# Nanobody substitutions against a beetle caspase recruitment domain

The target was a caspase recruitment domain from Popillia japonica.

Target sequence: MDIKQVLTLRNLHSNIVHQCNFQMLLPHLMEHCVFSREDYPLCHKNGIHLGDEILFVLPTKGPQAFNHFVRALEETKQQNIADHIMKTLNEF

Starting nanobody, numbered sequentially along the chain: QVQLVETGGGLVQPGGSLRLSCTASGFTFSSYWMTWYRQAPGKQRELVAVINGSGGSTNYTDSVRGRFTISRDNTKNMVYLQMNSLKPEDTAVYYCNVLRGDSWGQGTQVTVSS

The predicted pose of the binder on its target:
């Protein structure tokens, strides 16, 4: 991921982990090939712990990982979170 | 002001090893995730590795997993990248970065060539 994208997610970390439904995101992140079956241990985490882990590993998931994360939010009806992320990124 | 100084780059043959160091100042080091990025000629800068504030969690891009190891020493404000089994495609300028702002050091050149 680009450093400005990583910084955006890091700056919003607390907001994202408390507001986002990560259990809904996981199937979409796997469908977009952001996560694979080797990331299966994430399925055993819940709530804030799942969010913390996803946001920690996401930077290493390739140059498109940020865009796939935002798209997963949109696909799961979490547009307000996606919009906040994109607004913060555009302010860099 | 955040300052980042990378050292330890050099010329090595394929299969060789290097250990990069990054000295960080101007922030509370243990509070921040640290990263290594690299930029090959004509390529965009790419993330290589990430380590959390305590050093208890690390992650890597697939191209370096199993070969590179990120670590930190919070008593010395240092982050390290141990690079083993180096390949020509690892040739790049390597940068450490703090996930607090967009400050960059000068980087350190790693060249892997036979």
């Amino acid at each position: 991921m680009d450093i400005k994208q990583v910084l955006t997610l890091r700056n919003l970390h607390s907001n994202i982990v408390h507001q986002c439904n990560f259990q809904m995101l996981l199937p979409h992140l796997m469908e977009h090939c952001v996560f694979s079956r080797e990331d299966y241990p994430l399925c055993h985490k819940n709530g804030i712990h799942l969010g913390d882990e996803i946001l920690f590993v996401l930077p290493t998931k390739g140059p498109q990982a940020f865009n796939h994360f935002v798209r997963a939010l949109e696909e799961t009806k979490q547009q307000n979170i996606a919009d906040h992320i994109m607004k913060t990124l555009n302010e860099f | 002001q955040v300052q980042l100084v990378e050292t330890g780059g050099g010329l090595v043959q394929p299969g060789g090893s290097l250990r990069l160091s990054c000295t960080a100042s101007g922030f509370t080091f243990s509070s921040y995730w640290m990263t290594w990025y690299r930029q090959a000629p004509g390529k965009q800068r790419e993330l290589v590795a990430v380590i959390n504030g305590s050093g208890g969690s690390t992650n890597y891009t697939d191209s370096v997993r199993g070969r590179f190891t990120i670590s930190r020493d919070n008593t010395k404000n240092m982050v390290y990248l141990q690079m083993n089994s180096l390949k020509p495609e690892d040739t790049a300028v390597y940068y450490c970065n703090v996930l607090r702002g967009d400050s960059w050091g000068q980087g350190t050149q790693v060249t892997v060539s036979s």

All structures and binding outcomes here were estimated by computation, and none was measured.

## CDR2 and the target's F56

The first mutant, S57D, was predicted to bind far more weakly than the starting design, which served as the template. The binder's S57, in CDR2, had rested against the target's F56, but with aspartate no reliable complex emerged. The target's acidic D52 and E53 lay nearby and may have repelled the added negative charge.

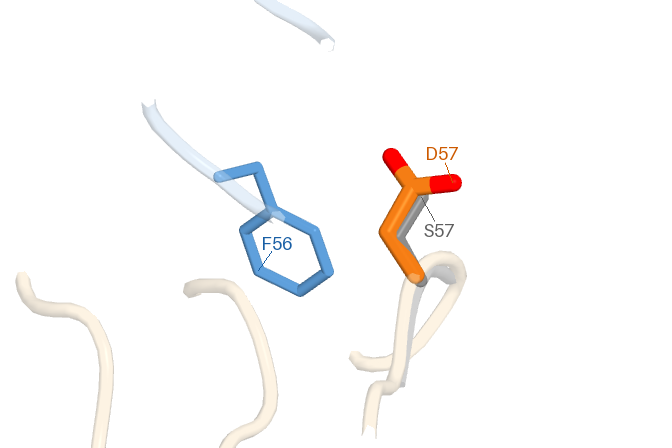
S57D laid onto the template's pose near the target's F56, with the old side chain gray, the new one orange and target residues blue. Throughout, dashed lines are the polar contacts of just the one model drawn; the text goes by what most predictions agree on, which may be fewer bonds.

When T58P was introduced, the computed verdict was severe impairment. The binder's T58 had only grazed the target's F56, yet the mutant found no dependable binding position. Proline restricts the backbone and lacks an amide hydrogen, so it may have distorted CDR2.

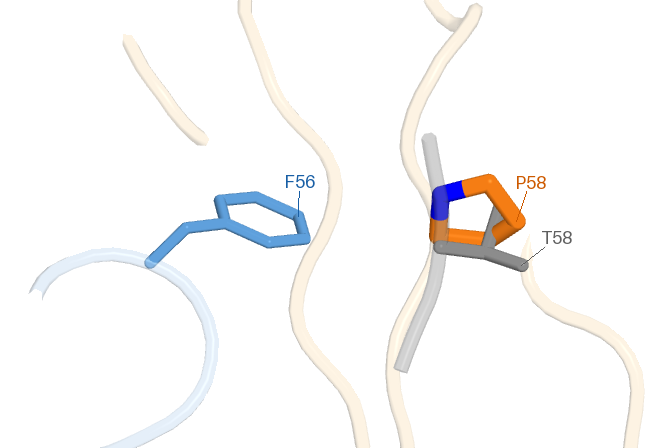
T58P beside the target's F56.

The predicted effect of N59T+R100K on binding was favorable. In CDR2, threonine kept the asparagine's contacts with the target's F56 and V57 but gave up T60. In CDR3, lysine brushed the target's L7 much as arginine had. Threonine's methyl group may have suited its nonpolar neighbors, although neither substitution was tested alone. This mutant became the template.

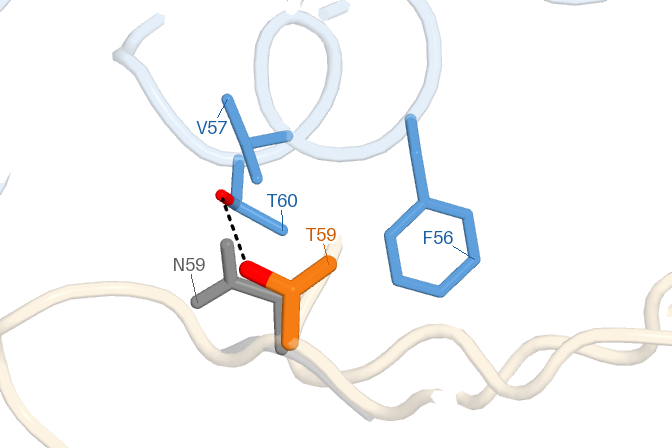
N59T with the target's F56, V57 and T60.

## CDR3 and the acidic patch facing CDR2

In the S57R+L99V+G101S mutant, modelled recognition of the target improved over the template. The binder's R57 still lay against the target's F56 and added salt bridges to D52 and E53. In CDR3, V99 touched the target's V6, L7 and R10, where leucine had reached only V6, while S101 skimmed I3 and L7.

Elsewhere, the binder's Y37 gained a hydrogen bond to the backbone of the target's I3, and its N97 and D102 settled against that residue, though its W33 lost the target's H13. Charge pairing and broader packing were both plausible contributors. All three substitutions were carried forward.

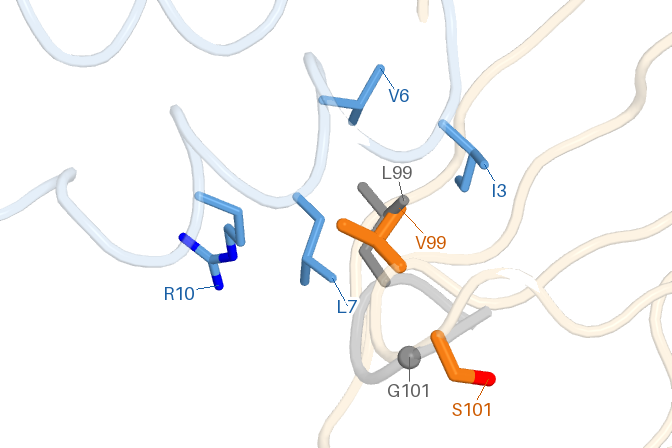
L99V and G101S with the target's I3, V6, L7 and R10.

With N52H+R57K+T58F, binding was expected to stay about the same, and the template was kept. Lysine retained the target's E53 and F56 but lost the bridge to D52. The binder's H52 pressed on the target's F56, which asparagine had merely brushed, while its F58 remained peripheral. The binder's W33 regained the target's H13, and its N97 left the target's I3. Gains and losses may have cancelled.

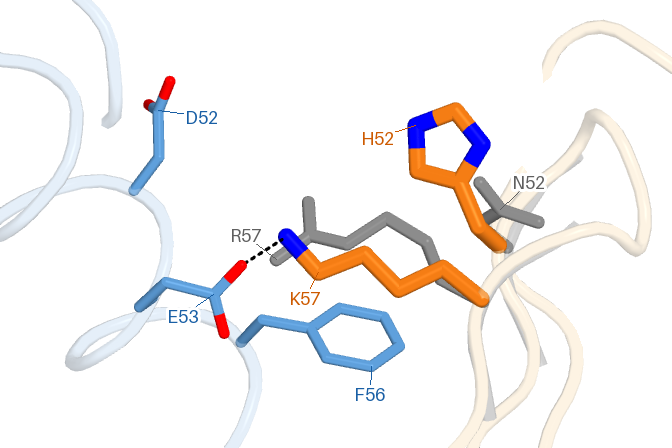
R57K and N52H with the target's D52, E53 and F56.

In simulations of the complex, V50P+T58I+T59I bound far less favorably than the template. The binder's V50 and T59 had both leaned on the target's F56, with T58 at the margin, and the mutant gave no trustworthy arrangement. Proline may have disrupted the strand at position 50, but the two isoleucines could also have contributed.

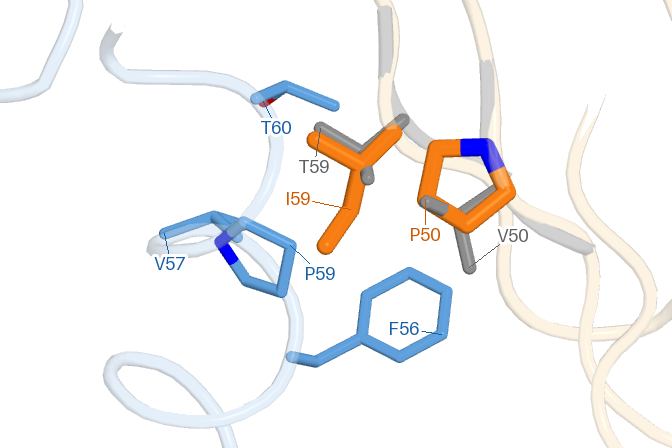
T59I and V50P laid onto the template's pose, with the target's F56, V57, P59 and T60.

For N52L+R57K+V99I, the prediction was weakened binding. The binder's L52 met the target's F56, and lysine again bridged only to E53. Isoleucine at 99 kept the target's V6 and R10 but lost L7, and the binder's Y37 lost its hydrogen bond to the target's I3. Since R57K had also appeared in a neutral mutant, the other two substitutions were suspects, though neither was isolated.

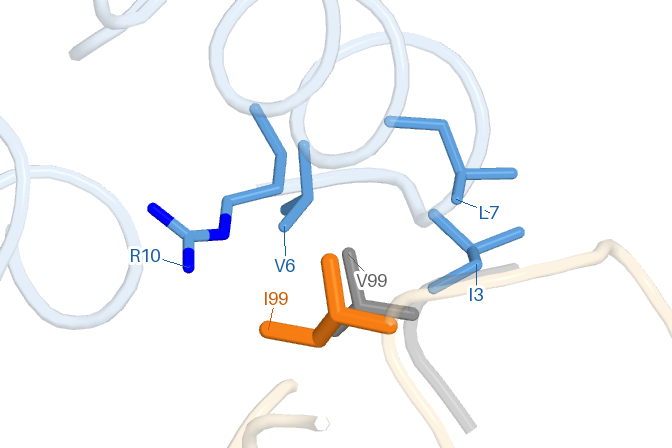
V99I with the target's I3, V6, L7 and R10.

Once R57G+V98Q+D102E was introduced, the modelled verdict was a large impairment. Glycine gave up both salt bridges and nearly all contact with the target's F56. The binder's Q98 made no lasting contact, where valine had grazed the target's I3, while its E102 kept the target's I3 and K4 and formed a salt bridge with K4.

The binder's Y37 and T61 also lost hydrogen bonds to the target's backbone. New packing by its W33, N52 and T59, even with the new bridge, apparently could not make up for these losses.

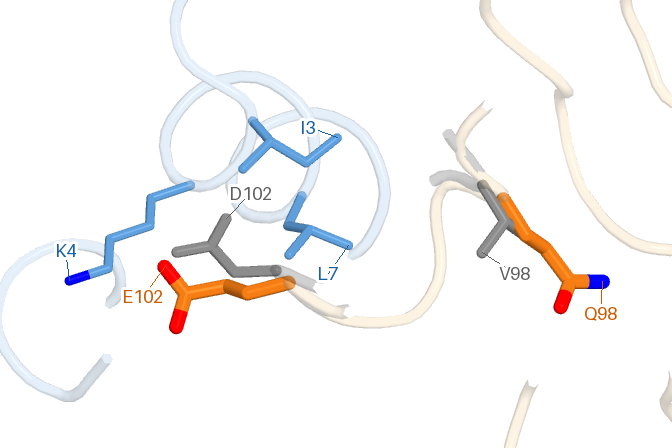
D102E and V98Q with the target's I3, K4 and L7.

The computed effect of D102K was strongly detrimental. The binder's D102, in CDR3, had sat against the target's I3 and K4, and with lysine no credible complex formed. The charge reversal probably set two positive side chains against each other.

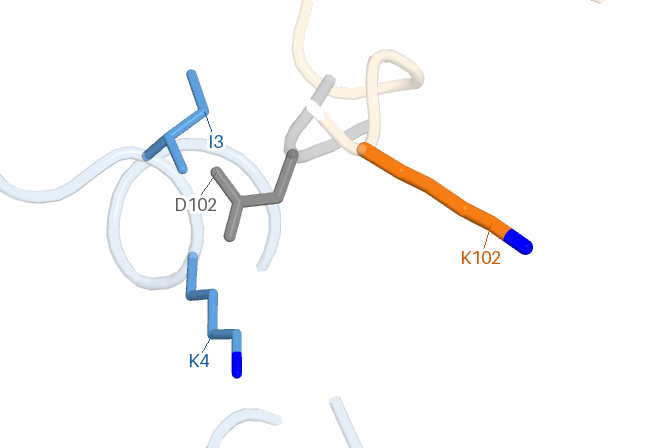
D102K beside the target's I3 and K4.

In the R57W+V99A+D102L mutant, predicted recognition was much poorer than in the template, and the binder had no well-defined placement. The substitutions removed the charge facing the target's D52 and E53, shortened the side chain against its V6, L7 and R10, and took the acid away from its K4. Any of these could have mattered.

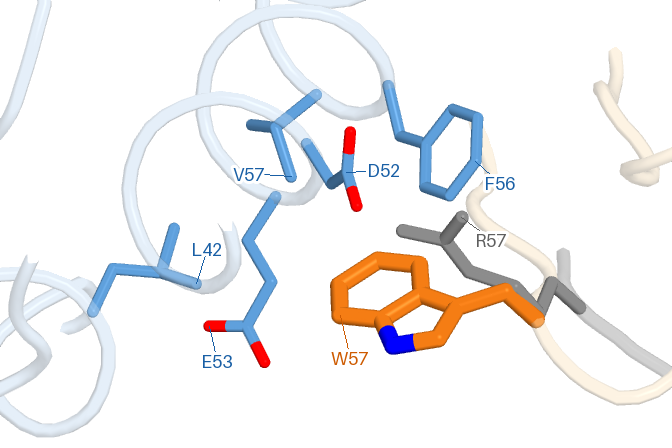
R57W with the target's L42, D52, E53, F56 and V57.

## Around the target's I3

With N97Q, binding was expected to improve, and this mutant became the template. Glutamine, at the base of CDR3, lay against the target's I3 as asparagine had, and the binder's W33 recovered contact with the target's H13. The extra methylene may have let the surfaces fit together better, although the contacts at position 97 did not themselves explain the gain.

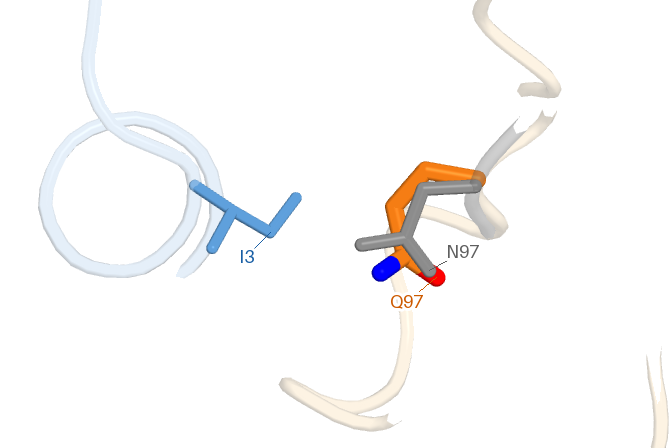
N97Q beside the target's I3.

In simulations, T59N+D102R bound much less favorably than the template and yielded no convincing complex. The binder's T59 had touched the target's F56 and V57, and in this template its D102 formed a salt bridge with the target's K4. Asparagine at 59 had been compatible with the starting complex, so the charge reversal was the likelier cause, in keeping with D102K.

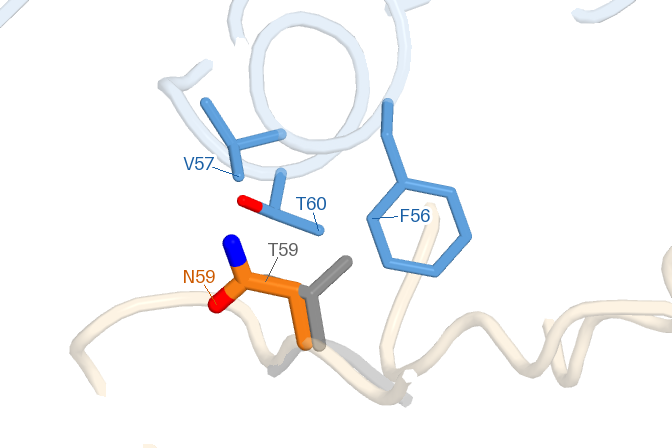
T59N with the target's F56, V57 and T60.

## Side chains surrounding the target's F56

For V50A, the prediction was greatly weakened binding. The binder's V50, in CDR2, had packed against the target's F56, and with alanine the complex could not be modelled reliably. Removing two methyl groups probably left the aromatic ring poorly supported.

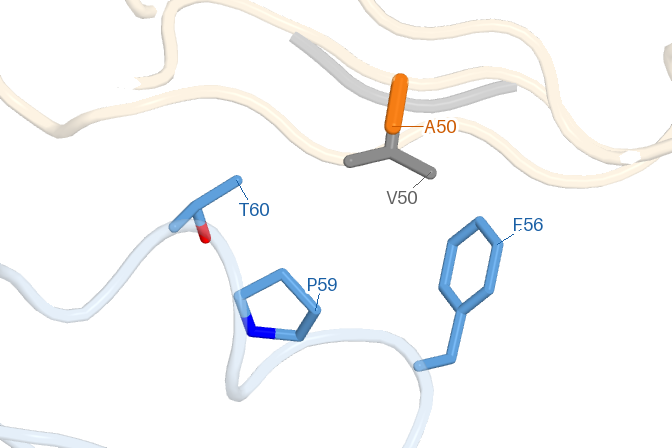
V50A laid onto the template's pose, with the target's F56, P59 and T60.

When T59S was introduced, the computed verdict was essentially no change, so threonine stayed. Serine preserved the contacts with the target's F56 and V57 and added a hydrogen bond to T60, while the binder's N52 gained contact with the target's F56. A small hydroxyl-bearing side chain seemed sufficient here, and an extra hydrogen bond did not guarantee a gain.

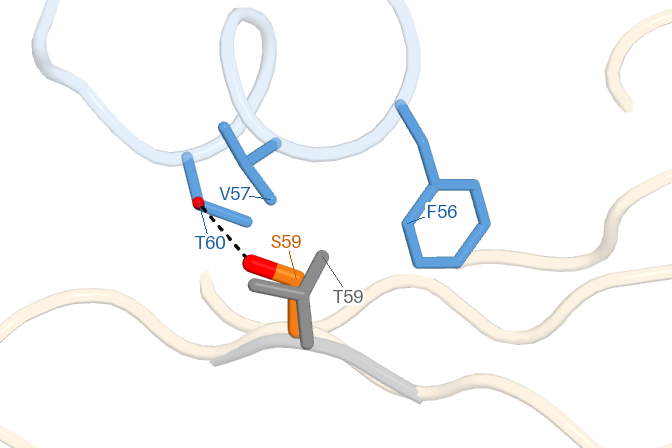
T59S with the target's F56, V57 and T60.

The predicted effect of R57Y was highly detrimental, with no dependable binding position. The binder's R57 had bridged to the target's D52 and E53 while lying against F56. Tyrosine could in principle pack against an aromatic ring, but it offered the acids no positive charge. This single substitution was the clearest evidence for arginine's value.

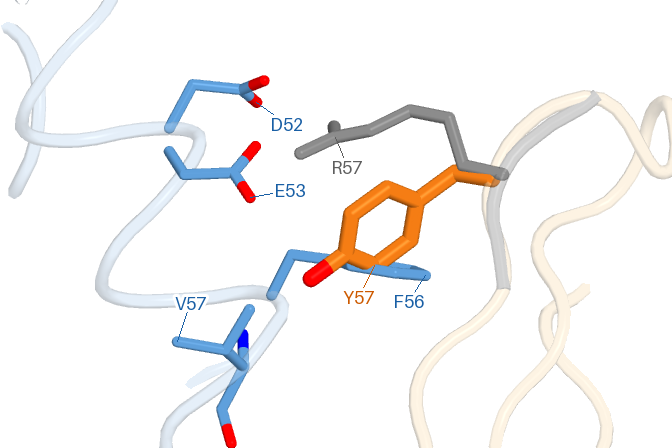
R57Y laid onto the template's pose, with the target's D52, E53, F56 and V57.

## Charged contacts in CDR2 and CDR3

In the V99R+D102E mutant, modelled recognition fell far below the template's, and no reliable complex emerged. Arginine replaced a compact valine that had touched the target's V6, L7 and R10, so crowding and repulsion from R10 were plausible. Glutamate at 102 preserved the charge facing the target's K4, but its own effect remained unknown, since it never appeared alone.

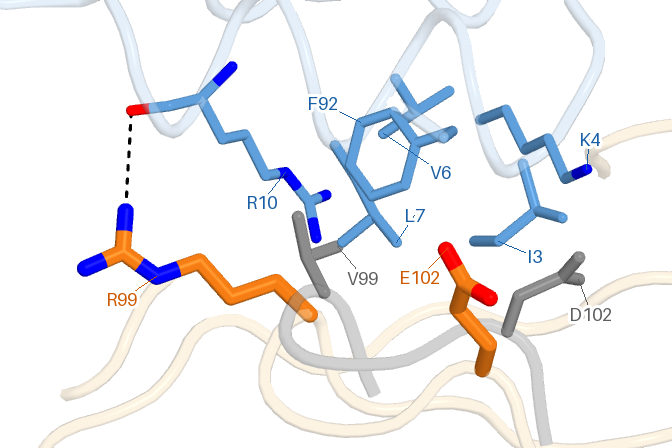
V99R and D102E with the target's I3, K4, V6, L7, R10 and F92.

With R57L+T59N+K100R, binding was expected to be badly compromised. Leucine kept the target's F56 but lost the bridges to D52 and E53, and the binder's D102 lost its bridge to the target's K4. The binder's N59 regained the target's T60, its N52 gained F56, and its R100 only skimmed L7. Added packing apparently could not replace the charge pairs, although this mutant also reversed the earlier favorable N59T+R100K.

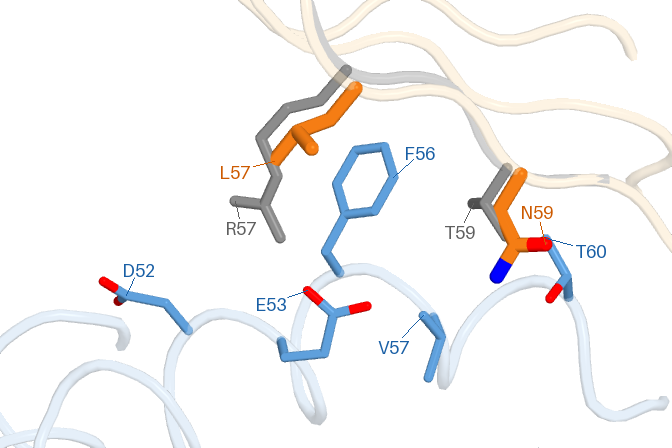
T59N and R57L with the target's D52, E53, F56, V57 and T60.

In simulations, R57Y+Q97R bound far less favorably than the template, with no credible arrangement. Tyrosine again removed the charge facing the target's D52 and E53, while arginine replaced the glutamine against the target's I3. Because R57Y alone had been very damaging, little could be inferred about Q97R.

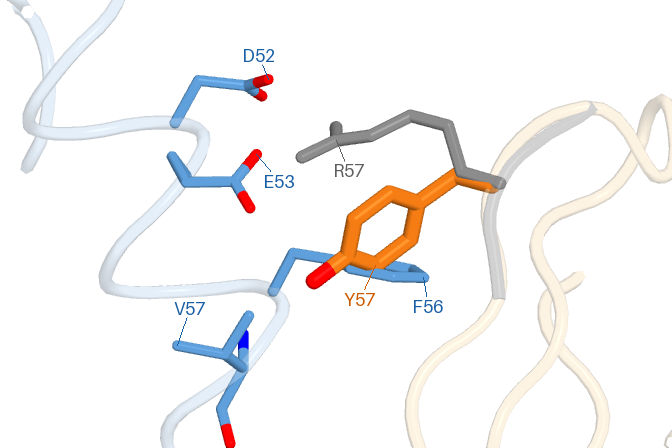
R57Y laid onto the template's pose, with the target's D52, E53, F56 and V57.

## The interface as a whole

The best design carried S57R+N59T+N97Q+L99V+R100K+G101S. It was predicted to bind far better than the starting nanobody, in a confidently modelled complex.

Its sequence: QVQLVETGGGLVQPGGSLRLSCTASGFTFSSYWMTWYRQAPGKQRELVAVINGSGGRTTYTDSVRGRFTISRDNTKNMVYLQMNSLKPEDTAVYYCQVVKSDSWGQGTQVTVSS

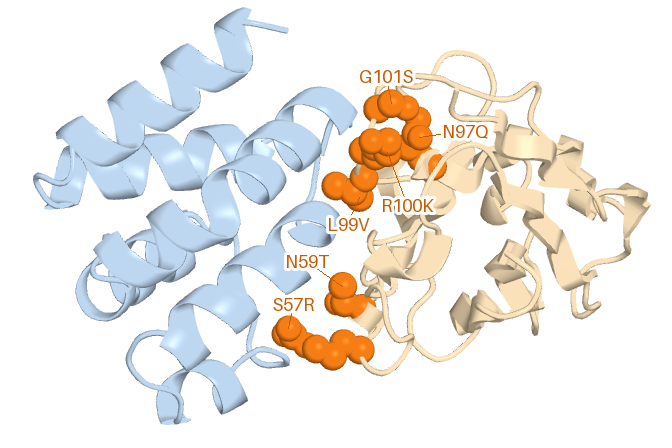
The whole complex, with the target pale blue, the binder pale orange and side chains that differ from the start as orange spheres.

Around the target's F56, the predictions favored close packing by binder residues: valine at 50, threonine or serine at 59, and arginine at 57, which also paired with the target's D52 and E53. Lysine at 57 was tolerated in one combination. The binder's W33 spanned the target's R10, H13 and F56, and its L47 covered P59 and T60, but neither was varied.

On the target's N-terminal helix, the predictions favored glutamine at binder position 97 against I3, a compact valine at 99 against V6, L7 and R10, and aspartate at 102 opposite K4. The unvaried framework residues Y37 and W104 also enclosed the target's I3, with Y37 hydrogen bonding to the backbone of its M1 and I3.

The predictions argued against an acid at binder position 57 or trading its arginine for an uncharged residue, a positive charge at 102, alanine at 50 and proline at 58. Proline at 50 and departures from valine at 99 also fared poorly, though only alongside other substitutions.